The surface this nanobody covers is a mostly helical patch, where hydrophobic side chains lie among charged ones. It belongs to a Streptosporangiaceae protein annotated as histone H3/H4, possibly a single domain of it. All the structures and binding effects here come from computation, and none from measurement.

The target reads: MRSDLVRAAELIVSSSRLKELQECSALLRKTRQRAEEIVTHAKRVLADAEREGDVERIMTCASQYEQARAAYCRVVNAYITLCRRINQERQELLRDCQEQPDGLVSGHA

The starting nanobody, numbered sequentially rather than by an antibody scheme, reads: EVQLVESGGGLVQTGDSLRLSCAASGSLSNINYMAWFRQAPGKQRELVARVDRDGEIEYADFAKVRFTISRDTAKQTVYLQMSSLRPEDTAVYYCAVWKKPDFYWGQGTQVTVSS

The predicted pose of the binder on its target:
Amino acid sequence: MRSDLVRAAELIVSSSRLKELQECSALLRKTRQRAEEIVTHAKRVLADAEREGDVERIMTCASQYEQARAAYCRVVNAYITLCRRINQERQELLRDCQEQPDGLVSGHA
Amino acid sequence: EVQLVESGGGLVQTGDSLRLSCAASGSLSNINYMAWFRQAPGKQRELVARVDRDGEIEYADFAKVRFTISRDTAKQTVYLQMSSLRPEDTAVYYCAVWKKPDFYWGQGTQVTVSS
Repeated sequence: MRSDLVRAAELIVSSSRLKELQECSALLRKTRQRAEEIVTHAKRVLADAEREGDVERIMTCASQYEQARAAYCRVVNAYITLCRRINQERQELLRDCQEQPDGLVSGHA
Repeated sequence: EVQLVESGGGLVQTGDSLRLSCAASGSLSNINYMAWFRQAPGKQRELVARVDRDGEIEYADFAKVRFTISRDTAKQTVYLQMSSLRPEDTAVYYCAVWKKPDFYWGQGTQVTVSS
């Protein structure tokens, strides 16, 4: 009886934790999309300066493009880390479900 | 301080290929990007191609198919391989290096493509 209650509580906690990680994943994916838009814009502005041969603008825009790329890389790395954690939580949840005793029920036709 | 010397220009016919070279010397650590620009008579100087320190390459639209930029880091040299040359490619080609806070230019090499 107590073992069944502890096991049920563990499944609820694992499911809730996975749901929270998946919600964070959706938010971080939106953050990645915005960071990508910023990189795309910075690249276009740099290309305009390069087309015009405007050295002062080239240096400014190239620095901003480098900063945008660095920020995008940080967001991508955070997303990869989160995806790895979600996979771990799924594996733990699946393992917890497989530990349920059920052999007596499977005798149906 | 960075010094740049271009070579490989000349007079060629439509359809020919040329390889431009840019030898860099001086203080060469932490270069942000290296590039080729060109300036045709009566026009403003425009990017042909660049390569940054991460190896990312960008080409102008006119260069995307016909030109290739490459870098030999051991020789501190950047190249521009130009193929299928056309009369509109006639220009002075400049090597450029951006090393913060300064932007450095070579003296240029003339490329002339006859019909």

We begin by changing the binder's asparagine 32 to phenylalanine, in CDR1, where the asparagine hydrogen-bonds to the target's Glu66. The modelled interface improves, and this becomes the current lead. The ring packs against target Tyr65, Glu66 and Arg69, and that broader contact probably outweighs the salt bridges lost elsewhere.

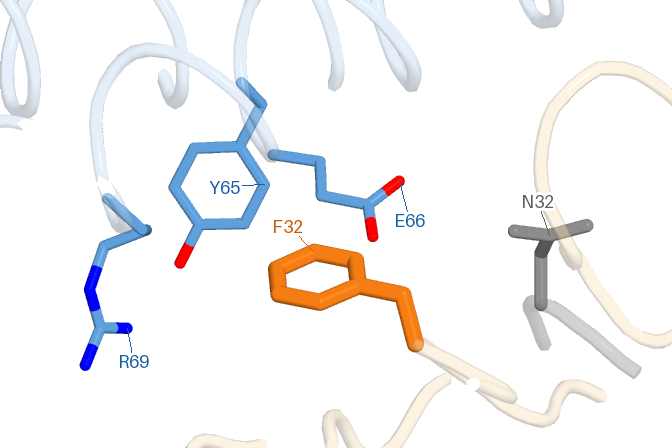
Asparagine 32 to phenylalanine beside target Tyr65, Glu66 and Arg69, with the old side chain gray, the new one orange and the target's residues blue. Only one of the repeated predictions is pictured each time, with dashes for its possible hydrogen bonds; a bond that most other predictions lack is treated as absent in the text.

Now we change phenylalanine 32 to serine, arginine 50 to phenylalanine, aspartate 52 to glutamine and phenylalanine 103 to valine. Besides the new ring's contacts, the old residues supply a salt bridge to target Glu50, a hydrogen bond to Tyr65 and packing on Leu46, Ile58 and Met59. This is expected to be a far weaker binder. No reliable pose emerges, perhaps because several supports vanish together.

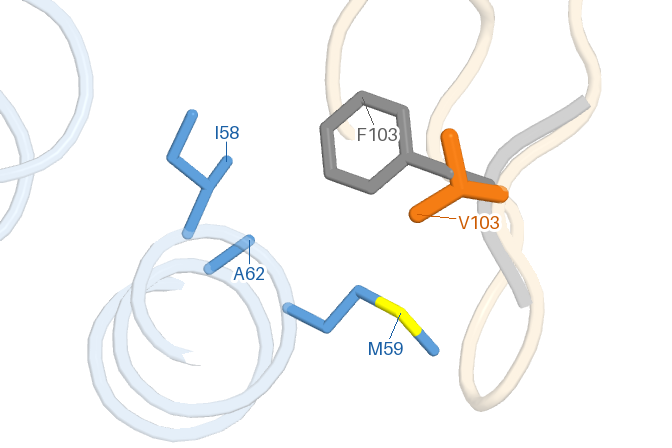
Phenylalanine 103 to valine, overlaid on the earlier pose near target Ile58, Met59 and Ala62.

In CDR3, we change proline 101 to glycine, where the proline just grazes target Met59. The change is predicted to diminish binding. Glycine finds no steady partner, and CDR2 loses contacts with target Leu46 and Tyr65, possibly because a looser loop unsettles this pose.

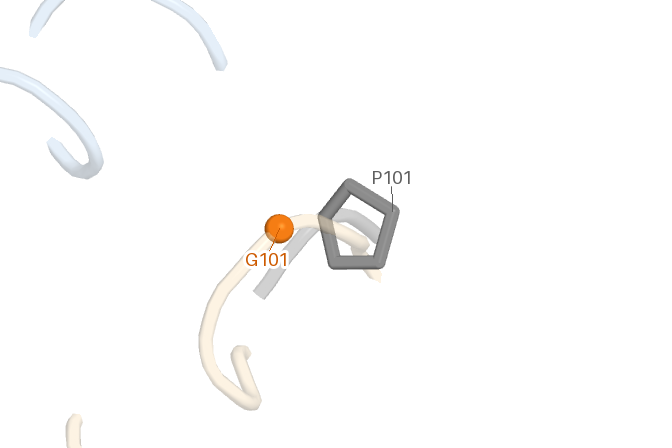
Proline 101 to glycine, with no target residue close enough to draw.

The next design changes aspartate 52 to leucine, arginine 53 to glutamate, glutamate 58 to leucine and tryptophan 98 to leucine. The aspartate hydrogen-bonds to target Tyr65, the arginine and glutamate make only glancing contact, and the tryptophan lies on target Met59, Ala62 and Ser63, hydrogen-bonding to Glu66. We get what is expected to be a stronger binder, and all four carry forward.

The pose shifts. Binder Leu58 packs on target Glu50, binder Leu98 on Ala62 and Glu66, and binder Tyr33 gains packing on Leu46, Glu50 and Ala62. That closer seating may explain the gain, as may removing an acid beside target Glu50, but no single change can claim it.

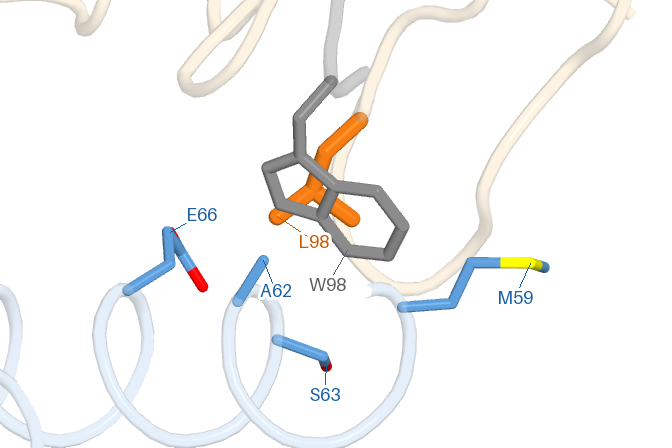
Tryptophan 98 to leucine among target Met59, Ala62, Ser63 and Glu66.

From there, we change phenylalanine 32 to tyrosine, tyrosine 33 to lysine, leucine 52 to alanine and phenylalanine 103 to arginine. The leucine only skims the target, while the three rings cover much of the patch, including target Leu46, Met59, Ala62 and Tyr65. The modelled interface deteriorates sharply, leaving no trustworthy pose. Placing charges against hydrophobic surface is a plausible cause.

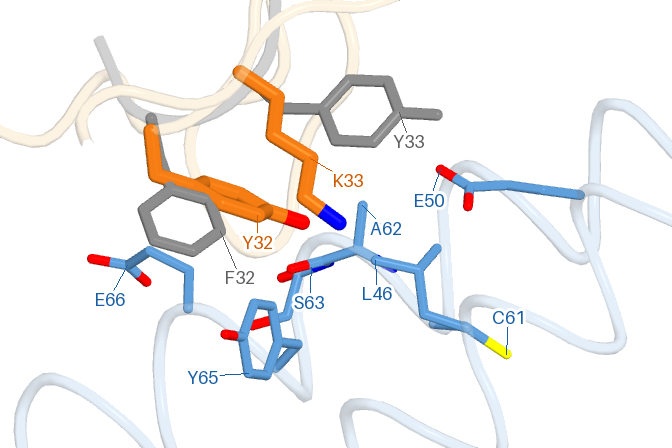
Tyrosine 33 to lysine and phenylalanine 32 to tyrosine, overlaid on the earlier pose near target Leu46, Glu50, Ala62 and Tyr65.

Consider phenylalanine 32 to tryptophan with glutamate 56 to tyrosine. The phenylalanine rests on target Tyr65, Glu66 and Arg69, and the glutamate pairs with target Lys43. Together they are predicted to diminish binding greatly. The pose becomes uncertain, so we cannot tell whether the bulkier ring or the missing charge matters more.

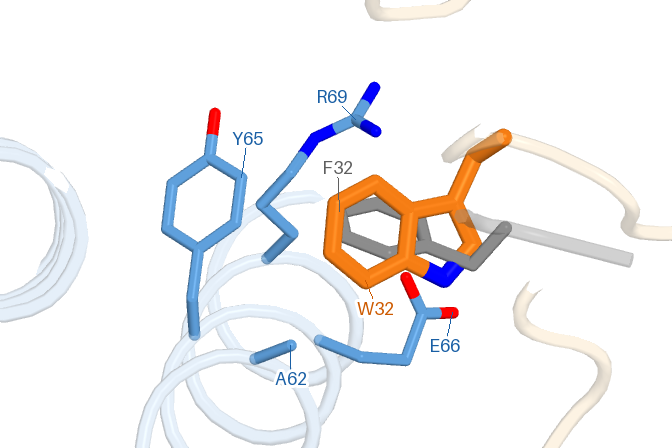
Phenylalanine 32 to tryptophan near target Ala62, Tyr65, Glu66 and Arg69.

Back in CDR1, we change methionine 34 to isoleucine, at a position with no steady target contact. The modelled interface is essentially unchanged, so the current lead stays. Isoleucine makes no lasting contact either.

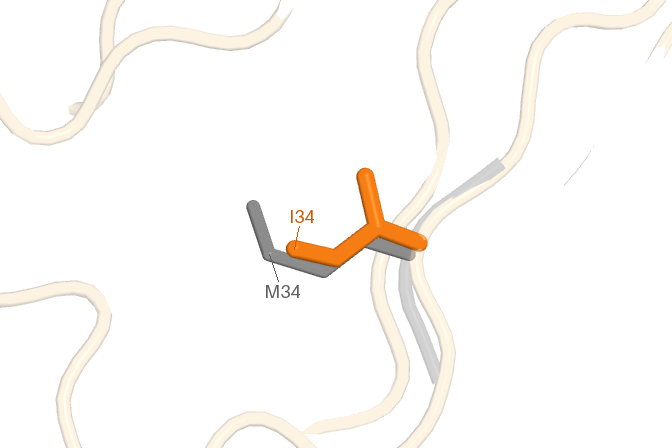
Methionine 34 to isoleucine, with no target residue in drawing range.

Next come isoleucine 31 to alanine and proline 101 to glycine. The isoleucine has no regular partner, and the proline now brushes target Ser63. The pair is predicted to boost binding and joins the current lead. The backbones of binder Lys100 and Gly101 both hydrogen-bond to target Glu66, and the lysine no longer sits near target Arg74, a like charge.

Proline has no backbone NH to donate, whereas glycine does. Why did the same change cost us earlier? The shifted pose may now put the loop within reach, although the alanine could also contribute.

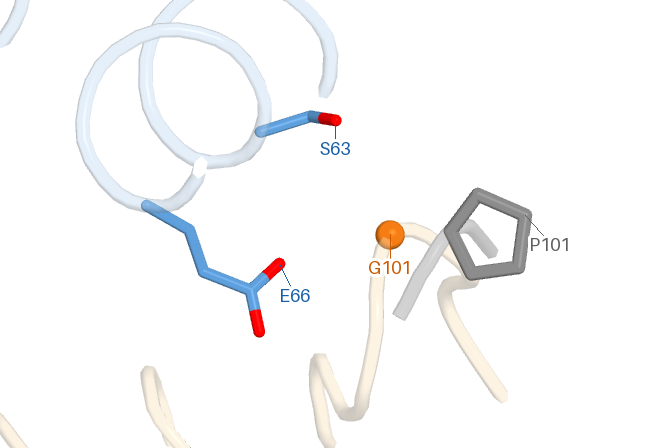
Proline 101 to glycine beside target Ser63 and Glu66.

We then change phenylalanine 32 to histidine, leucine 52 to phenylalanine, leucine 58 to valine and glycine 101 to serine. In order, the old residues pack around target Tyr65, skim Lys43, pack on Glu50 and bond to Glu66. A much weaker binder is expected. Binder Phe52 gains packing, but histidine misses target Tyr65, valine hardly reaches Glu50, and CDR3 loses its backbone bonds to Glu66. Those losses probably dominate.

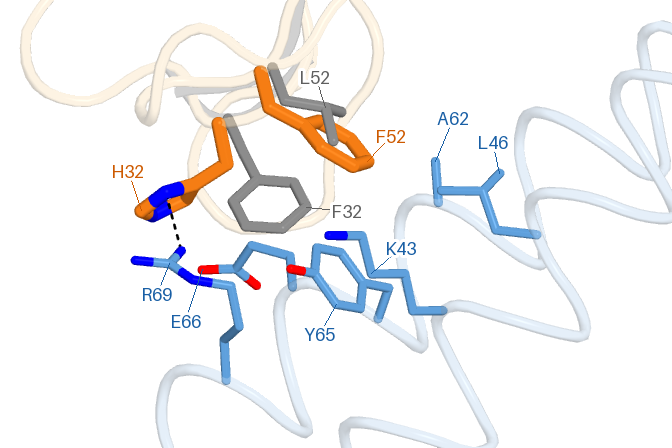
Phenylalanine 32 to histidine and leucine 52 to phenylalanine near target Lys43, Leu46, Tyr65, Glu66 and Arg69.

Another design changes tyrosine 33 to glutamine, arginine 50 to proline, glycine 101 to arginine and phenylalanine 103 to arginine. The tyrosine and arginine hold target Glu50, the glycine bonds to Glu66, and the phenylalanine covers Met59 and Ala62. The modelled interface deteriorates severely, with no dependable pose. Losing both rings could be responsible, and proline may also distort its strand.

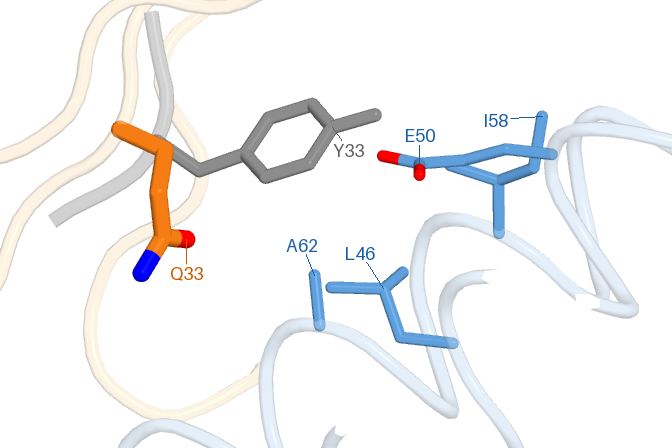
Tyrosine 33 to glutamine, overlaid on the earlier pose near target Leu46, Glu50, Ile58 and Ala62.

In CDR2, we change glutamate 56 to aspartate, shortening the side chain that pairs with target Lys43. Predicted binding holds about level, and we keep the glutamate. The salt bridge survives, so either length seems to serve.

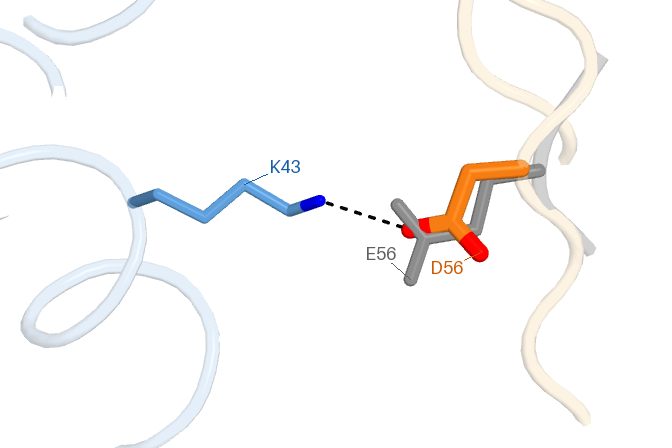
Glutamate 56 to aspartate beside target Lys43.

Now take arginine 50 to lysine and leucine 98 to lysine. The arginine pairs with target Glu50, and the leucine packs on target Ala62, Ser63 and Glu66. This design is expected to be a weaker binder. Both lysines form salt bridges, to target Glu50 and Glu66 respectively, yet binder Tyr33 loses target Ile58 and Ala62. An extra charge pair apparently does not repay that packing.

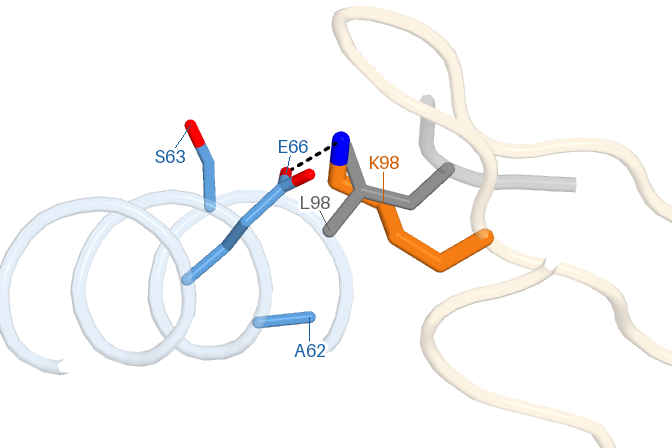
Leucine 98 to lysine near target Ala62, Ser63 and Glu66.

What about glycine 101 to glutamine, where the backbone bonds to target Glu66? The modelled interface neither improves nor deteriorates appreciably, and glycine stays. Glutamine keeps that bond, adds hydrogen bonds to target Ser63 and Glu66, and packs on Gln67. The shared backbone bond may be what counts.

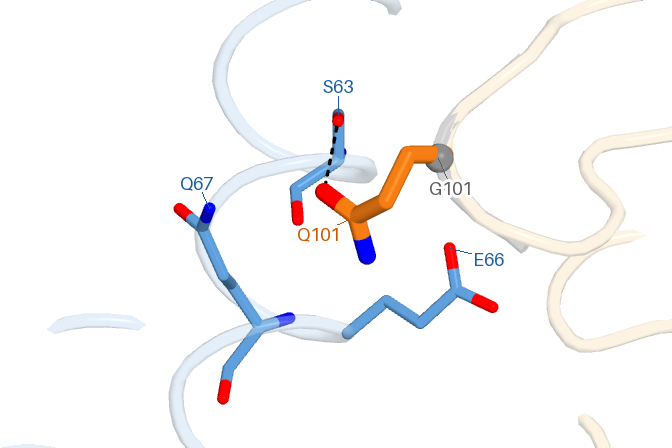
Glycine 101 to glutamine near target Ser63, Glu66 and Gln67.

Here we change arginine 50 to lysine, glutamate 53 to tyrosine, leucine 58 to arginine and phenylalanine 103 to serine. The arginine and leucine contact target Glu50, the glutamate now pairs with Arg69, and the phenylalanine covers Met59 and Ala62. Binding is expected to be about the same, and the current lead stands.

Binder Lys50 and Arg58 both pair with target Glu50, though the arginine also nears target Arg51. Binder Tyr53 hydrogen-bonds to target Arg69. Serine hardly reaches target Met59, but binder Tyr33 and Phe37 pack there, perhaps compensating.

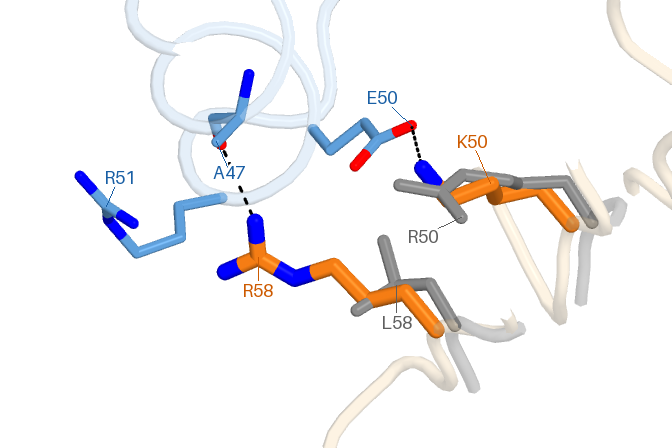
Leucine 58 to arginine and arginine 50 to lysine near target Ala47, Glu50 and Arg51.

We turn to lysine 100 to leucine, where the lysine bonds to target Glu66 through its backbone. Predicted binding scarcely moves, so lysine remains. Leucine makes the same bond, suggesting that the charge is dispensable.

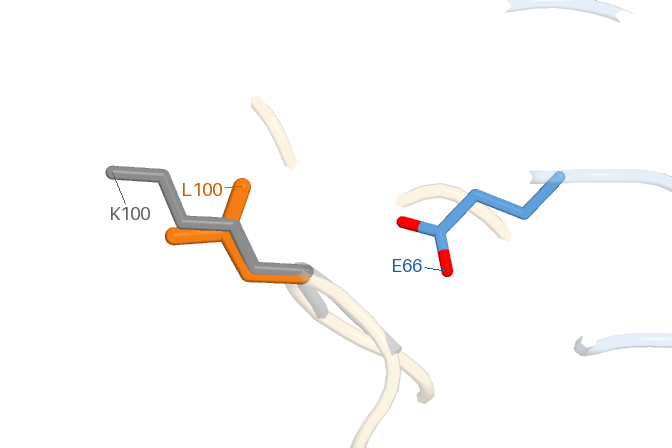
Lysine 100 to leucine beside target Glu66.

Then we change leucine 52 to aspartate and leucine 98 to asparagine. The first lightly touches target Lys43 and Tyr65, and the second packs on Ala62, Ser63 and Glu66. These changes are predicted to diminish binding substantially. Aspartate finds no steady partner, and asparagine trades the packing for a hydrogen bond to target Ser63, probably a poor exchange.

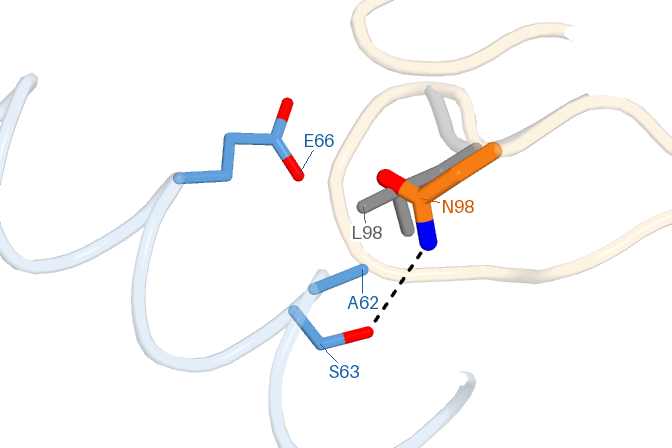
Leucine 98 to asparagine near target Ala62, Ser63 and Glu66.

Now we change phenylalanine 32 to proline, tyrosine 33 to leucine, leucine 58 to asparagine and phenylalanine 103 to tyrosine. The CDR1 rings span target Leu46 to Arg69, the leucine rests on Glu50, and the CDR3 ring on Met59 and Ala62. The modelled interface deteriorates markedly. Asparagine gains a hydrogen bond to target Glu50, but proline reaches only Glu66 and the new leucine merely brushes Leu46 and Ala62. Lost aromatic coverage is the likeliest cause.

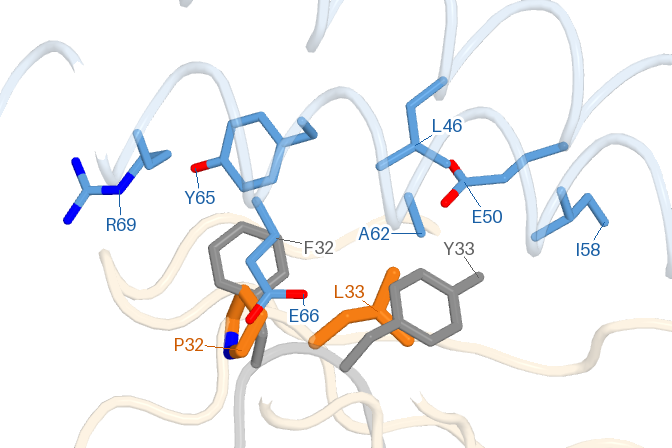
Tyrosine 33 to leucine and phenylalanine 32 to proline near target Leu46, Glu50, Ala62, Tyr65 and Glu66.

We also try phenylalanine 103 to valine alone, replacing the ring on target Met59 and Ala62. Expected binding is little changed, and phenylalanine stays. Valine still packs on target Met59, joined by binder Tyr33 and Phe37, so the ring appears optional.

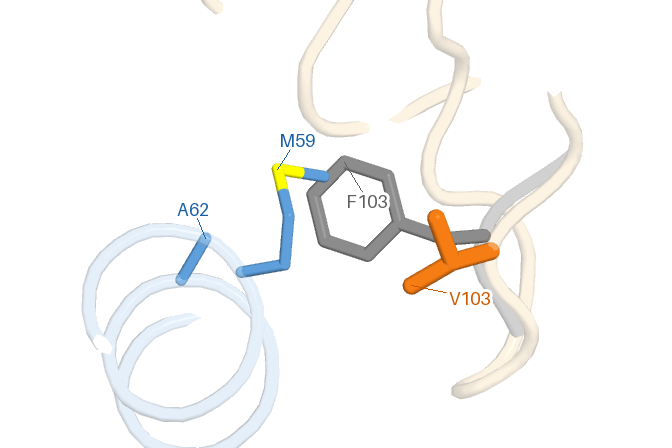
Phenylalanine 103 to valine beside target Met59 and Ala62.

The best design overall is therefore the current lead, carrying Ala31, Phe32, Leu52, Glu53, Leu58, Leu98 and Gly101. It has a confidently modelled interface and is expected to be a far stronger binder than the start.

Its sequence is: EVQLVESGGGLVQTGDSLRLSCAASGSLSNAFYMAWFRQAPGKQRELVARVLEDGEILYADFAKVRFTISRDTAKQTVYLQMSSLRPEDTAVYYCAVLKKGDFYWGQGTQVTVSS

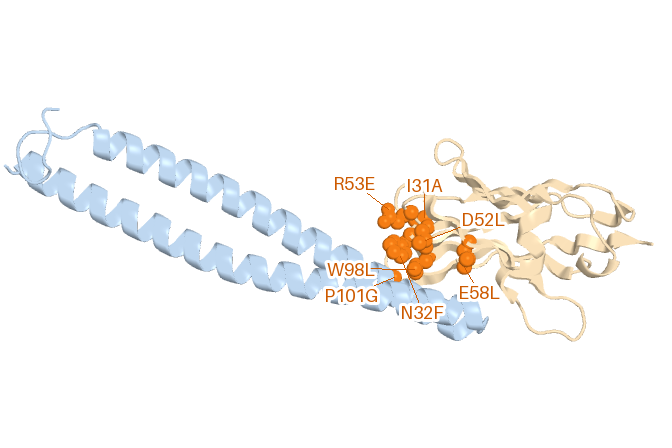
The final complex, with the target pale blue, the binder pale orange and the side chains that differ from the start as orange spheres.

So what does this target want? The predictions favor phenylalanine at binder position 32, against target Tyr65, Glu66 and Arg69, and tyrosine at 33, covering Leu46, Ile58 and Ala62 while hydrogen-bonding to Glu50. They favor leucine at binder position 98 over target Ala62, and CDR3 backbone at 100 and 101 free to bond with target Glu66.

Around that core, the favored designs pair a positive charge at binder position 50 with target Glu50, and an acid at 56 with target Lys43. Their framework residues cover target Val55, and positions 100, 101 and 103 tolerate some variety.

The predictions argue against replacing the CDR1 rings or putting lysine or asparagine at binder position 98, although those changes always come with others. Above all, they discourage giving up broad packing for an extra hydrogen bond or salt bridge.